User: The target is a bacterial nucleotidyltransferase, and the binder is an antibody Fv.
Target sequence: MIHAGNNMTELTESKLVEITERLVHALHPKQVVLFGSHAWGQPHKDSDADLLVIVEKEGEPGYRLAQQAYRALYGVRYPCDVIVHTAEEVERAKQVKTSLLRRIVEQGRVLYG
Starting Fv: VH: QVQLVQSGAEVKKPGSSVKVSCKASGGSISIFGISWVRQAPGQGLEWMGWIYLNNGKINYAQKFQGRVIITADESSNTAYMELNSLKSEDTAVYYCAKLVILNFSSNPSSFIYFFNIWGQGTMVTVSS VL: DIVLTQTPLSLPVSLGDQASISCRSSQSLVDSGGNTHLHWYLQKPGQSPKLLIFKVSNRASGVPDRFSGSGSGTDFTLKISRVEAEDLGVYFCSQSLRGDYITFGAGTKLELK

Structure prediction before any mutation:
Amino acid sequence: MIHAGNNMTELTESKLVEITERLVHALHPKQVVLFGSHAWGQPHKDSDADLLVIVEKEGEPGYRLAQQAYRALYGVRYPCDVIVHTAEEVERAKQVKTSLLRRIVEQGRVLYG
Amino acid sequence: QVQLVQSGAEVKKPGSSVKVSCKASGGSISIFGISWVRQAPGQGLEWMGWIYLNNGKINYAQKFQGRVIITADESSNTAYMELNSLKSEDTAVYYCAKLVILNFSSNPSSFIYFFNIWGQGTMVTVSS
Amino acid sequence: DIVLTQTPLSLPVSLGDQASISCRSSQSLVDSGGNTHLHWYLQKPGQSPKLLIFKVSNRASGVPDRFSGSGSGTDFTLKISRVEAEDLGVYFCSQSLRGDYITFGAGTKLELK
Repeated sequence: MIHAGNNMTELTESKLVEITERLVHALHPKQVVLFGSHAWGQPHKDSDADLLVIVEKEGEPGYRLAQQAYRALYGVRYPCDVIVHTAEEVERAKQVKTSLLRRIVEQGRVLYG
Repeated sequence: QVQLVQSGAEVKKPGSSVKVSCKASGGSISIFGISWVRQAPGQGLEWMGWIYLNNGKINYAQKFQGRVIITADESSNTAYMELNSLKSEDTAVYYCAKLVILNFSSNPSSFIYFFNIWGQGTMVTVSS
Repeated sequence: DIVLTQTPLSLPVSLGDQASISCRSSQSLVDSGGNTHLHWYLQKPGQSPKLLIFKVSNRASGVPDRFSGSGSGTDFTLKISRVEAEDLGVYFCSQSLRGDYITFGAGTKLELK
């Protein structure tokens, strides 16, 4: 039996807990949802952790919330790609069948909330 | 880093009540849960209940239903556990712990509950 | 009721030994989503419990890799590859299959011979 020598590190659940708790602490979100290859695809060792952070309301413009998210993940030893949206934005996007946000909410893994 | 600091030891008479506080720092109790667990002398751990302010839910262990009241005050970042009608068998160390509720599956009802940060404990002694 | 039975109740060791602690559940700890609700805590002498492993095999932050958890369904094992003095104390398994009914094993005391 041939063992694949490049069966490398996946995004561990311990790392997901660390990522989730940092995002929750920084943004006080309604939900955090994992999407992309780690949720509905075939991840490889270079796959980013794709995360949607849903906040109840905007206290700041969306780009500043994204900056806060990336700042919270500084020092996490795993590459993350984070998007931040309000619950209202997500509800509107769910009305469009082809929207990425709808797919994330319907097929993603809810980590928090 | 979240830390939980509990109120000091108490000595109580049977039939009275005790209210133990658990103050959080380094994070807001509005976004994580607080669980209460006790340990009688020389015995193991016994879960009492938790509060999760994110969704407003409170769950009590059936053994304590009707005797325990778990509350939280967001403005002081403090959770409380009140145990009524105390008996000598309620003598124990009472811990608060940060409750982690996460889902690692695509099934929306598949949540896992564990306690990743604990307070220092509060000794409650019930004696006549 | 879900009963967790730990064996042994006392485990005398020499420093550097490998240690193995068993936890058996009276019923399966696998939920409908495939998550297995078995966790391990360590209570060192005079201290509060601390999370060691969650969801069978995931080490909590700061837990050395000499600790490993394994098992499935009803039978679970915690292993320490080389016991150090800081590892002495009482180990508890815990289950969270239903969030309104959390239980602990009676504990296994890891102590010097």
What does the site look like?

Expert: It combines a helical face, from Glu13 to His25, with the stretch from His28 to Gln31 and a strand from Arg109 to Tyr112. Antibody residues carry H: or L: for the heavy or light chain, target residues have no prefix, and numbering is sequential along each chain. All structures and binding changes here are computed, not measured.

User: What does the swap H:N54S do?

Expert: Predicted binding is weaker. In CDR-H2, H:Asn54 hydrogen-bonds to Tyr112. Serine may be too short to reach it, though the variant has no reliable structure to confirm this. The starting design stays.

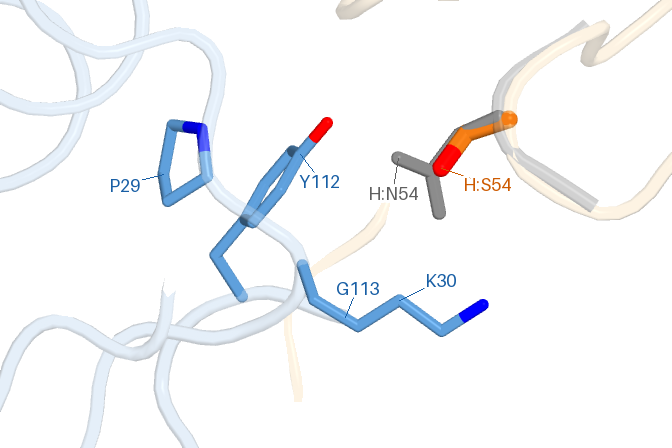
H:N54S is overlaid on the earlier pose near Lys30 and Tyr112, with the old side chain gray, the new one orange and target residues blue. Throughout, dashed lines are the polar contacts of just the one model drawn; a bond that most other predictions lack is treated as absent in the text.

User: And H:F114L, in CDR-H3?

Expert: It is predicted to destabilize the complex. H:Phe114 only grazes Val17, and the leucine variant cannot be placed with confidence, so the contacts do not explain the loss.

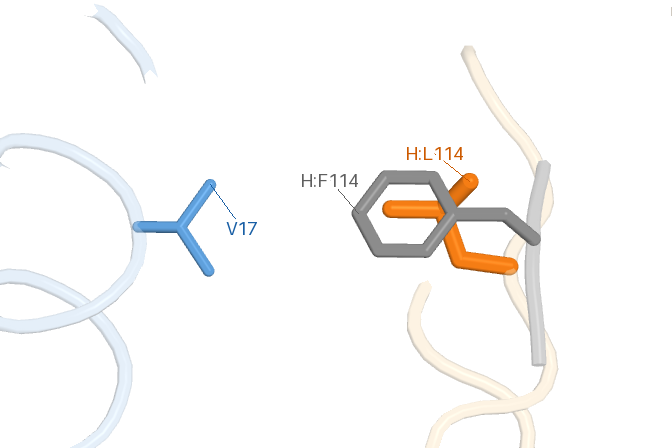
H:F114L is shown beside Val17.

User: What about H:F104R, in the same loop?

Expert: This weakens predicted binding. H:Phe104 rests against Glu13, Leu16 and Val17 on the helix. Where arginine would sit is uncertain, but its charge probably suits this largely nonpolar patch poorly, despite the nearby glutamate.

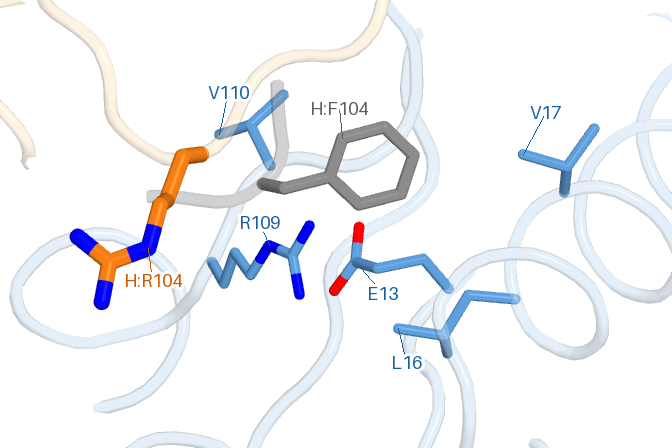
H:F104R appears with Glu13, Leu16, Val17 and Arg109.

User: How does H:K98S fare?

Expert: Predicted binding is weaker here too. H:Lys98, at the base of CDR-H3, forms a salt bridge with Glu21. The variant's placement is unresolved, but a short, neutral serine cannot supply that charge pairing, which is the likely cost.

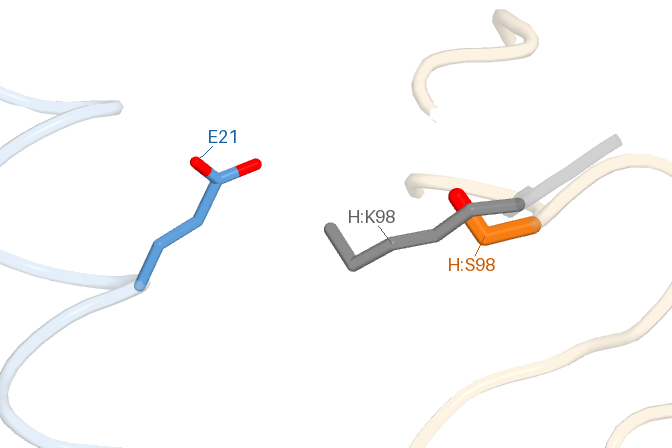
H:K98S is drawn with Glu21.

User: What happens with H:I31V?

Expert: Predicted binding is stronger, making this the best design so far. Like isoleucine, valine at this CDR-H1 position nestles against Val24 and His28 while its backbone hydrogen-bonds to Tyr112. Elsewhere, H:Asn103 gains a backbone-to-backbone hydrogen bond with Leu111. Trimming one carbon may let the antibody settle closer to the strand. H:Val31 is carried forward.

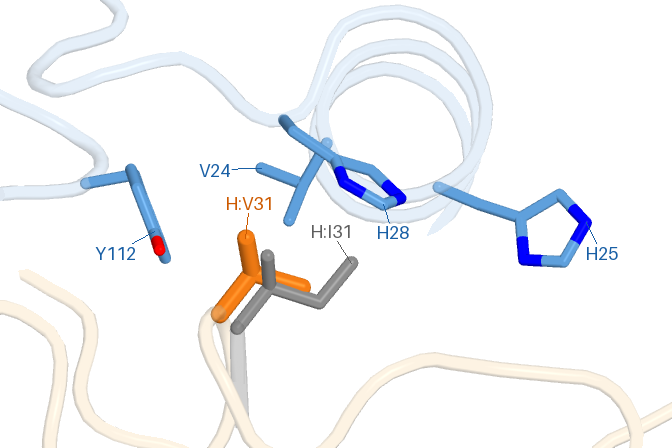
H:I31V is shown among Val24, His25, His28 and Tyr112.

User: On the light chain, what does L:F54I do?

Expert: Relative to the best design so far, it is predicted to destabilize the complex. The framework residue L:Phe54 lies against Ser14 and Val17. No dependable arrangement emerges for isoleucine, whose branched shape may cover that surface less well than a flat ring.

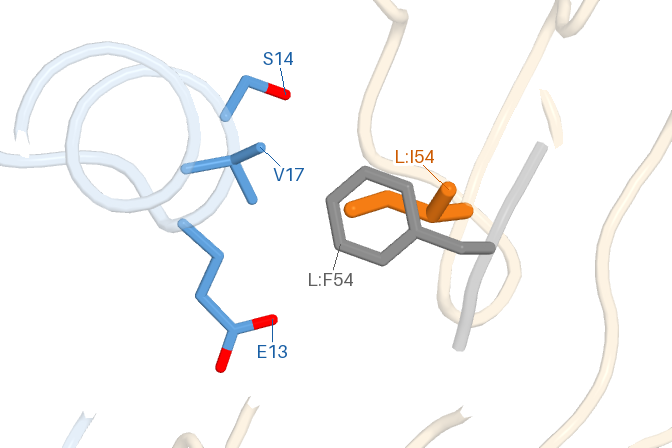
L:F54I appears beside Glu13, Ser14 and Val17.

User: And H:V31L?

Expert: Leucine gives weaker predicted binding, so valine stays. It still touches Val24 and His28, but its backbone bond to Tyr112 disappears. Also lost are the hydrogen bonds from H:Gly26 to His25 and from H:Asn103 to Leu111, plus the contact of H:Phe104 with Val17. Valine and isoleucine both branch next to the backbone, whereas leucine branches farther out, which may nudge the loops out of position.

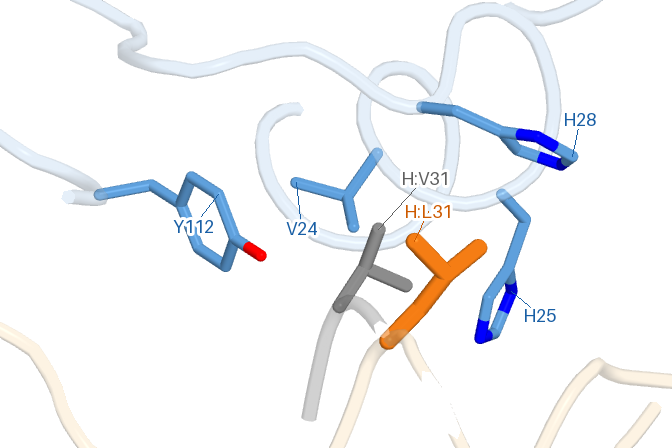
H:V31L is drawn with Val24, His25, His28 and Tyr112.

User: What comes of H:S106K?

Expert: Predicted binding is essentially unchanged, and the swap is not kept. H:Ser106 in CDR-H3 only brushes Arg109. Lysine lies against it but brings two positive charges together, so added contact and repulsion may cancel.

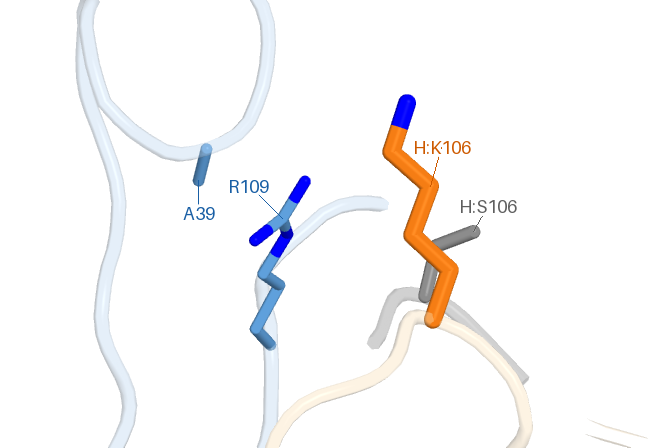
H:S106K is shown near Ala39 and Arg109.

User: How does the round with L:F54Y go?

Expert: Predicted binding is far weaker. Tyrosine adds just a hydroxyl to the ring that meets Ser14 and Val17. That group might be crowded or buried without a partner, though the variant's geometry is too uncertain to tell. Together with the isoleucine result, this suggests a preference for a plain aromatic ring.

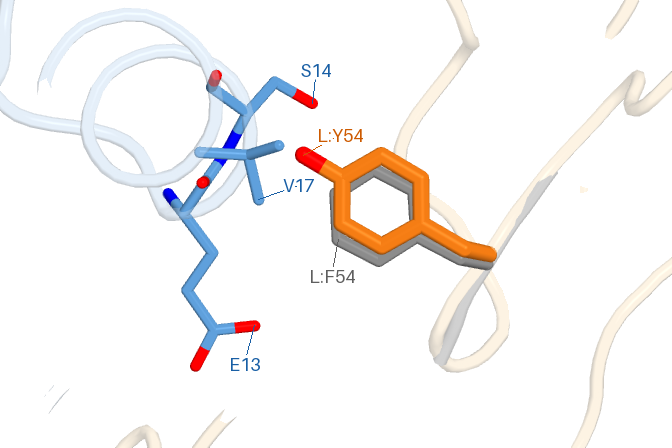
L:F54Y is superimposed on the earlier pose beside Glu13, Ser14 and Val17.

User: What about H:S105F?

Expert: The swap is predicted to destabilize the complex. H:Ser105 in CDR-H3 scarcely reaches Arg109, while phenylalanine spreads over Gly108, Arg109 and Val110. H:Phe104 also gains contact with Arg109, and L:Asn58 with Glu13. However, H:Leu102 leaves Tyr112, H:Phe104 leaves Leu16, and the backbone bond from H:Asn103 to Leu111 breaks. The ring seems to draw the loop away from more valuable interactions.

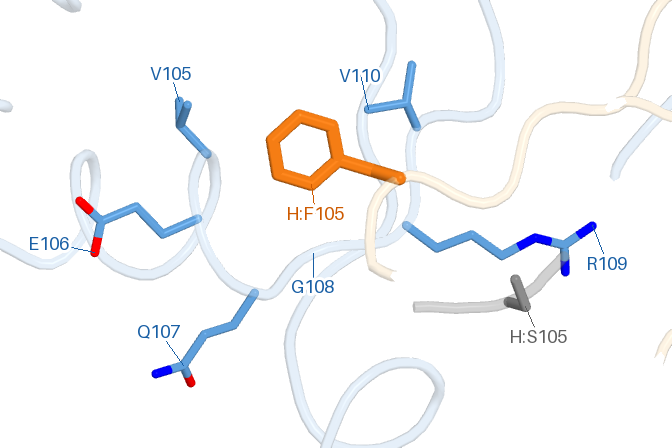
H:S105F is shown by Gly108, Arg109 and Val110, with the old binder overlaid on the new pose.

User: What does H:S30N do in CDR-H1?

Expert: It leaves predicted binding about the same, so serine stays. H:Ser30 skims His28, and asparagine finds no lasting partner. H:Val2 and H:Phe32 gain contact with His25, and H:Val100 with Glu21, while H:Gly26 loses its backbone bond to His25. These shifts may offset each other.

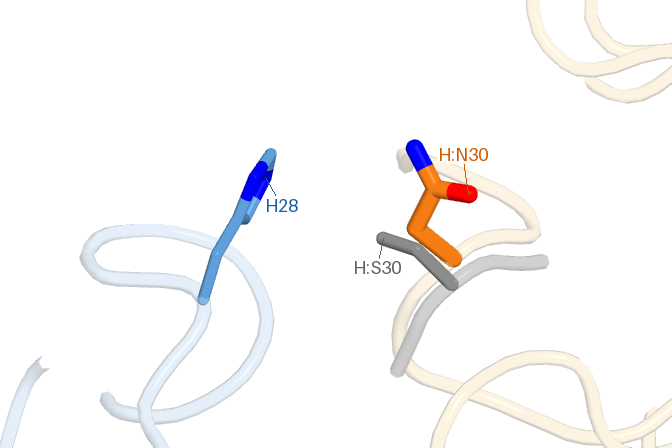
H:S30N appears with His28.

User: And L:K55R, in CDR-L2?

Expert: With arginine, predicted binding is weaker. L:Lys55 both lies along Glu13 and forms a salt bridge with it. Arginine keeps the bridge but loses the packing, and new packing between L:Asn58 and Glu13 apparently does not compensate. Shape seems to matter here as well as charge.

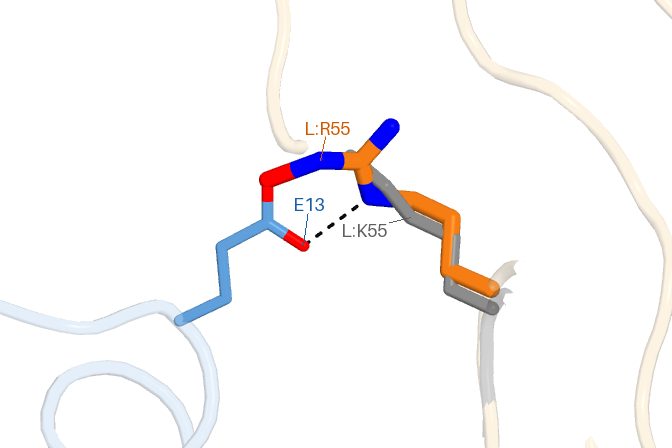
L:K55R is drawn beside Glu13.

User: How does H:F104L fare?

Expert: It is predicted to stabilize the complex and is carried forward. Leucine keeps the contacts with Glu13 and Val17, gives up Leu16, and gains a hydrogen bond from its backbone to Arg109. H:Val100 now meets Glu21, while H:Gly26 loses its bond to His25. A smaller side chain that stays nonpolar, unlike arginine, may let the loop engage the strand while still covering the helix.

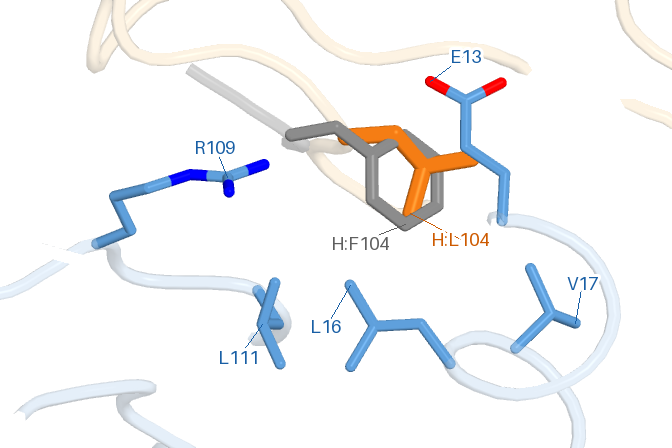
H:F104L is shown among Glu13, Leu16, Val17 and Arg109.

User: What does H:N54R do?

Expert: It strengthens predicted binding over the best design so far and is kept. Asparagine hydrogen-bonds to Tyr112, whereas arginine rests against that residue and hydrogen-bonds to the backbone of Lys30. Its length probably allows both interactions, consistent with the shorter serine faring worse.

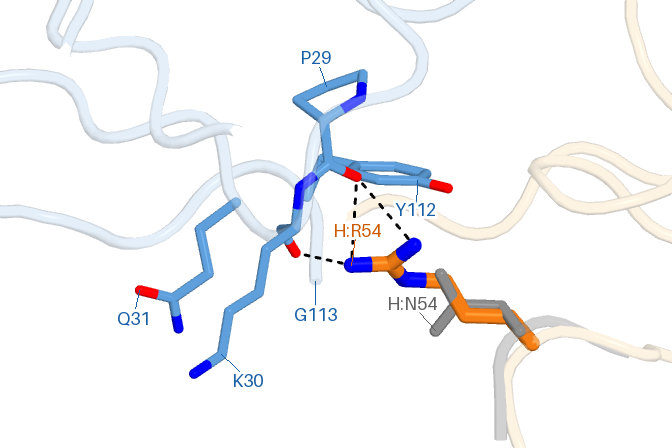
H:N54R appears with Pro29, Lys30, Gln31 and Tyr112.

User: Which design is best overall?

Expert: The one combining H:I31V, H:F104L and H:N54R, whose predicted binding is far stronger than the starting design's.
Its sequence: VH: QVQLVQSGAEVKKPGSSVKVSCKASGGSISVFGISWVRQAPGQGLEWMGWIYLRNGKINYAQKFQGRVIITADESSNTAYMELNSLKSEDTAVYYCAKLVILNLSSNPSSFIYFFNIWGQGTMVTVSS VL: DIVLTQTPLSLPVSLGDQASISCRSSQSLVDSGGNTHLHWYLQKPGQSPKLLIFKVSNRASGVPDRFSGSGSGTDFTLKISRVEAEDLGVYFCSQSLRGDYITFGAGTKLELK

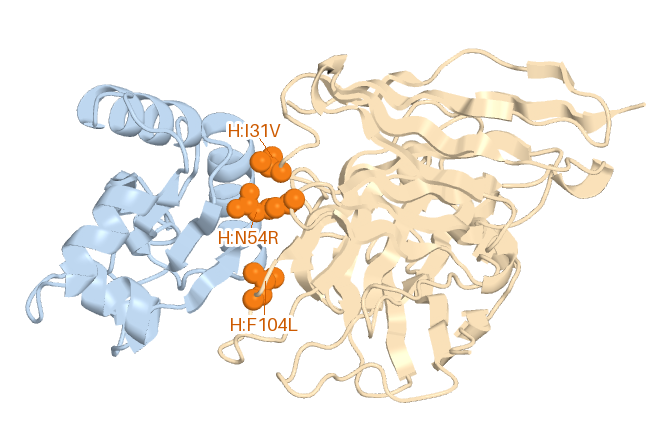
The whole complex shows the target in pale blue, the binder in pale orange and the side chains that differ from the start as orange spheres.

User: So what does this target want from a binder?

Expert: The predictions favor closely fitting nonpolar side chains along the helix: H:Val31 against Val24 and His28, and H:Leu102, H:Leu104 and L:Phe54 around Val17. They favor lysines opposite its glutamates, H:Lys98 at Glu21 and L:Lys55 at Glu13, alongside hydrogen bonds from H:Asn116 and L:Asn58. At the strand, they favor backbone hydrogen bonds from H:Val31, H:Asn103 and H:Leu104, with the long H:Arg54 reaching across Tyr112 to Lys30.

They disfavor serine at H:54 or H:98, leucine at H:31 or H:114, arginine at H:104 or L:55, phenylalanine at H:105, and isoleucine or especially tyrosine at L:54. Overall, they favor precise fit and preserved backbone bonds over simply touching more of the target.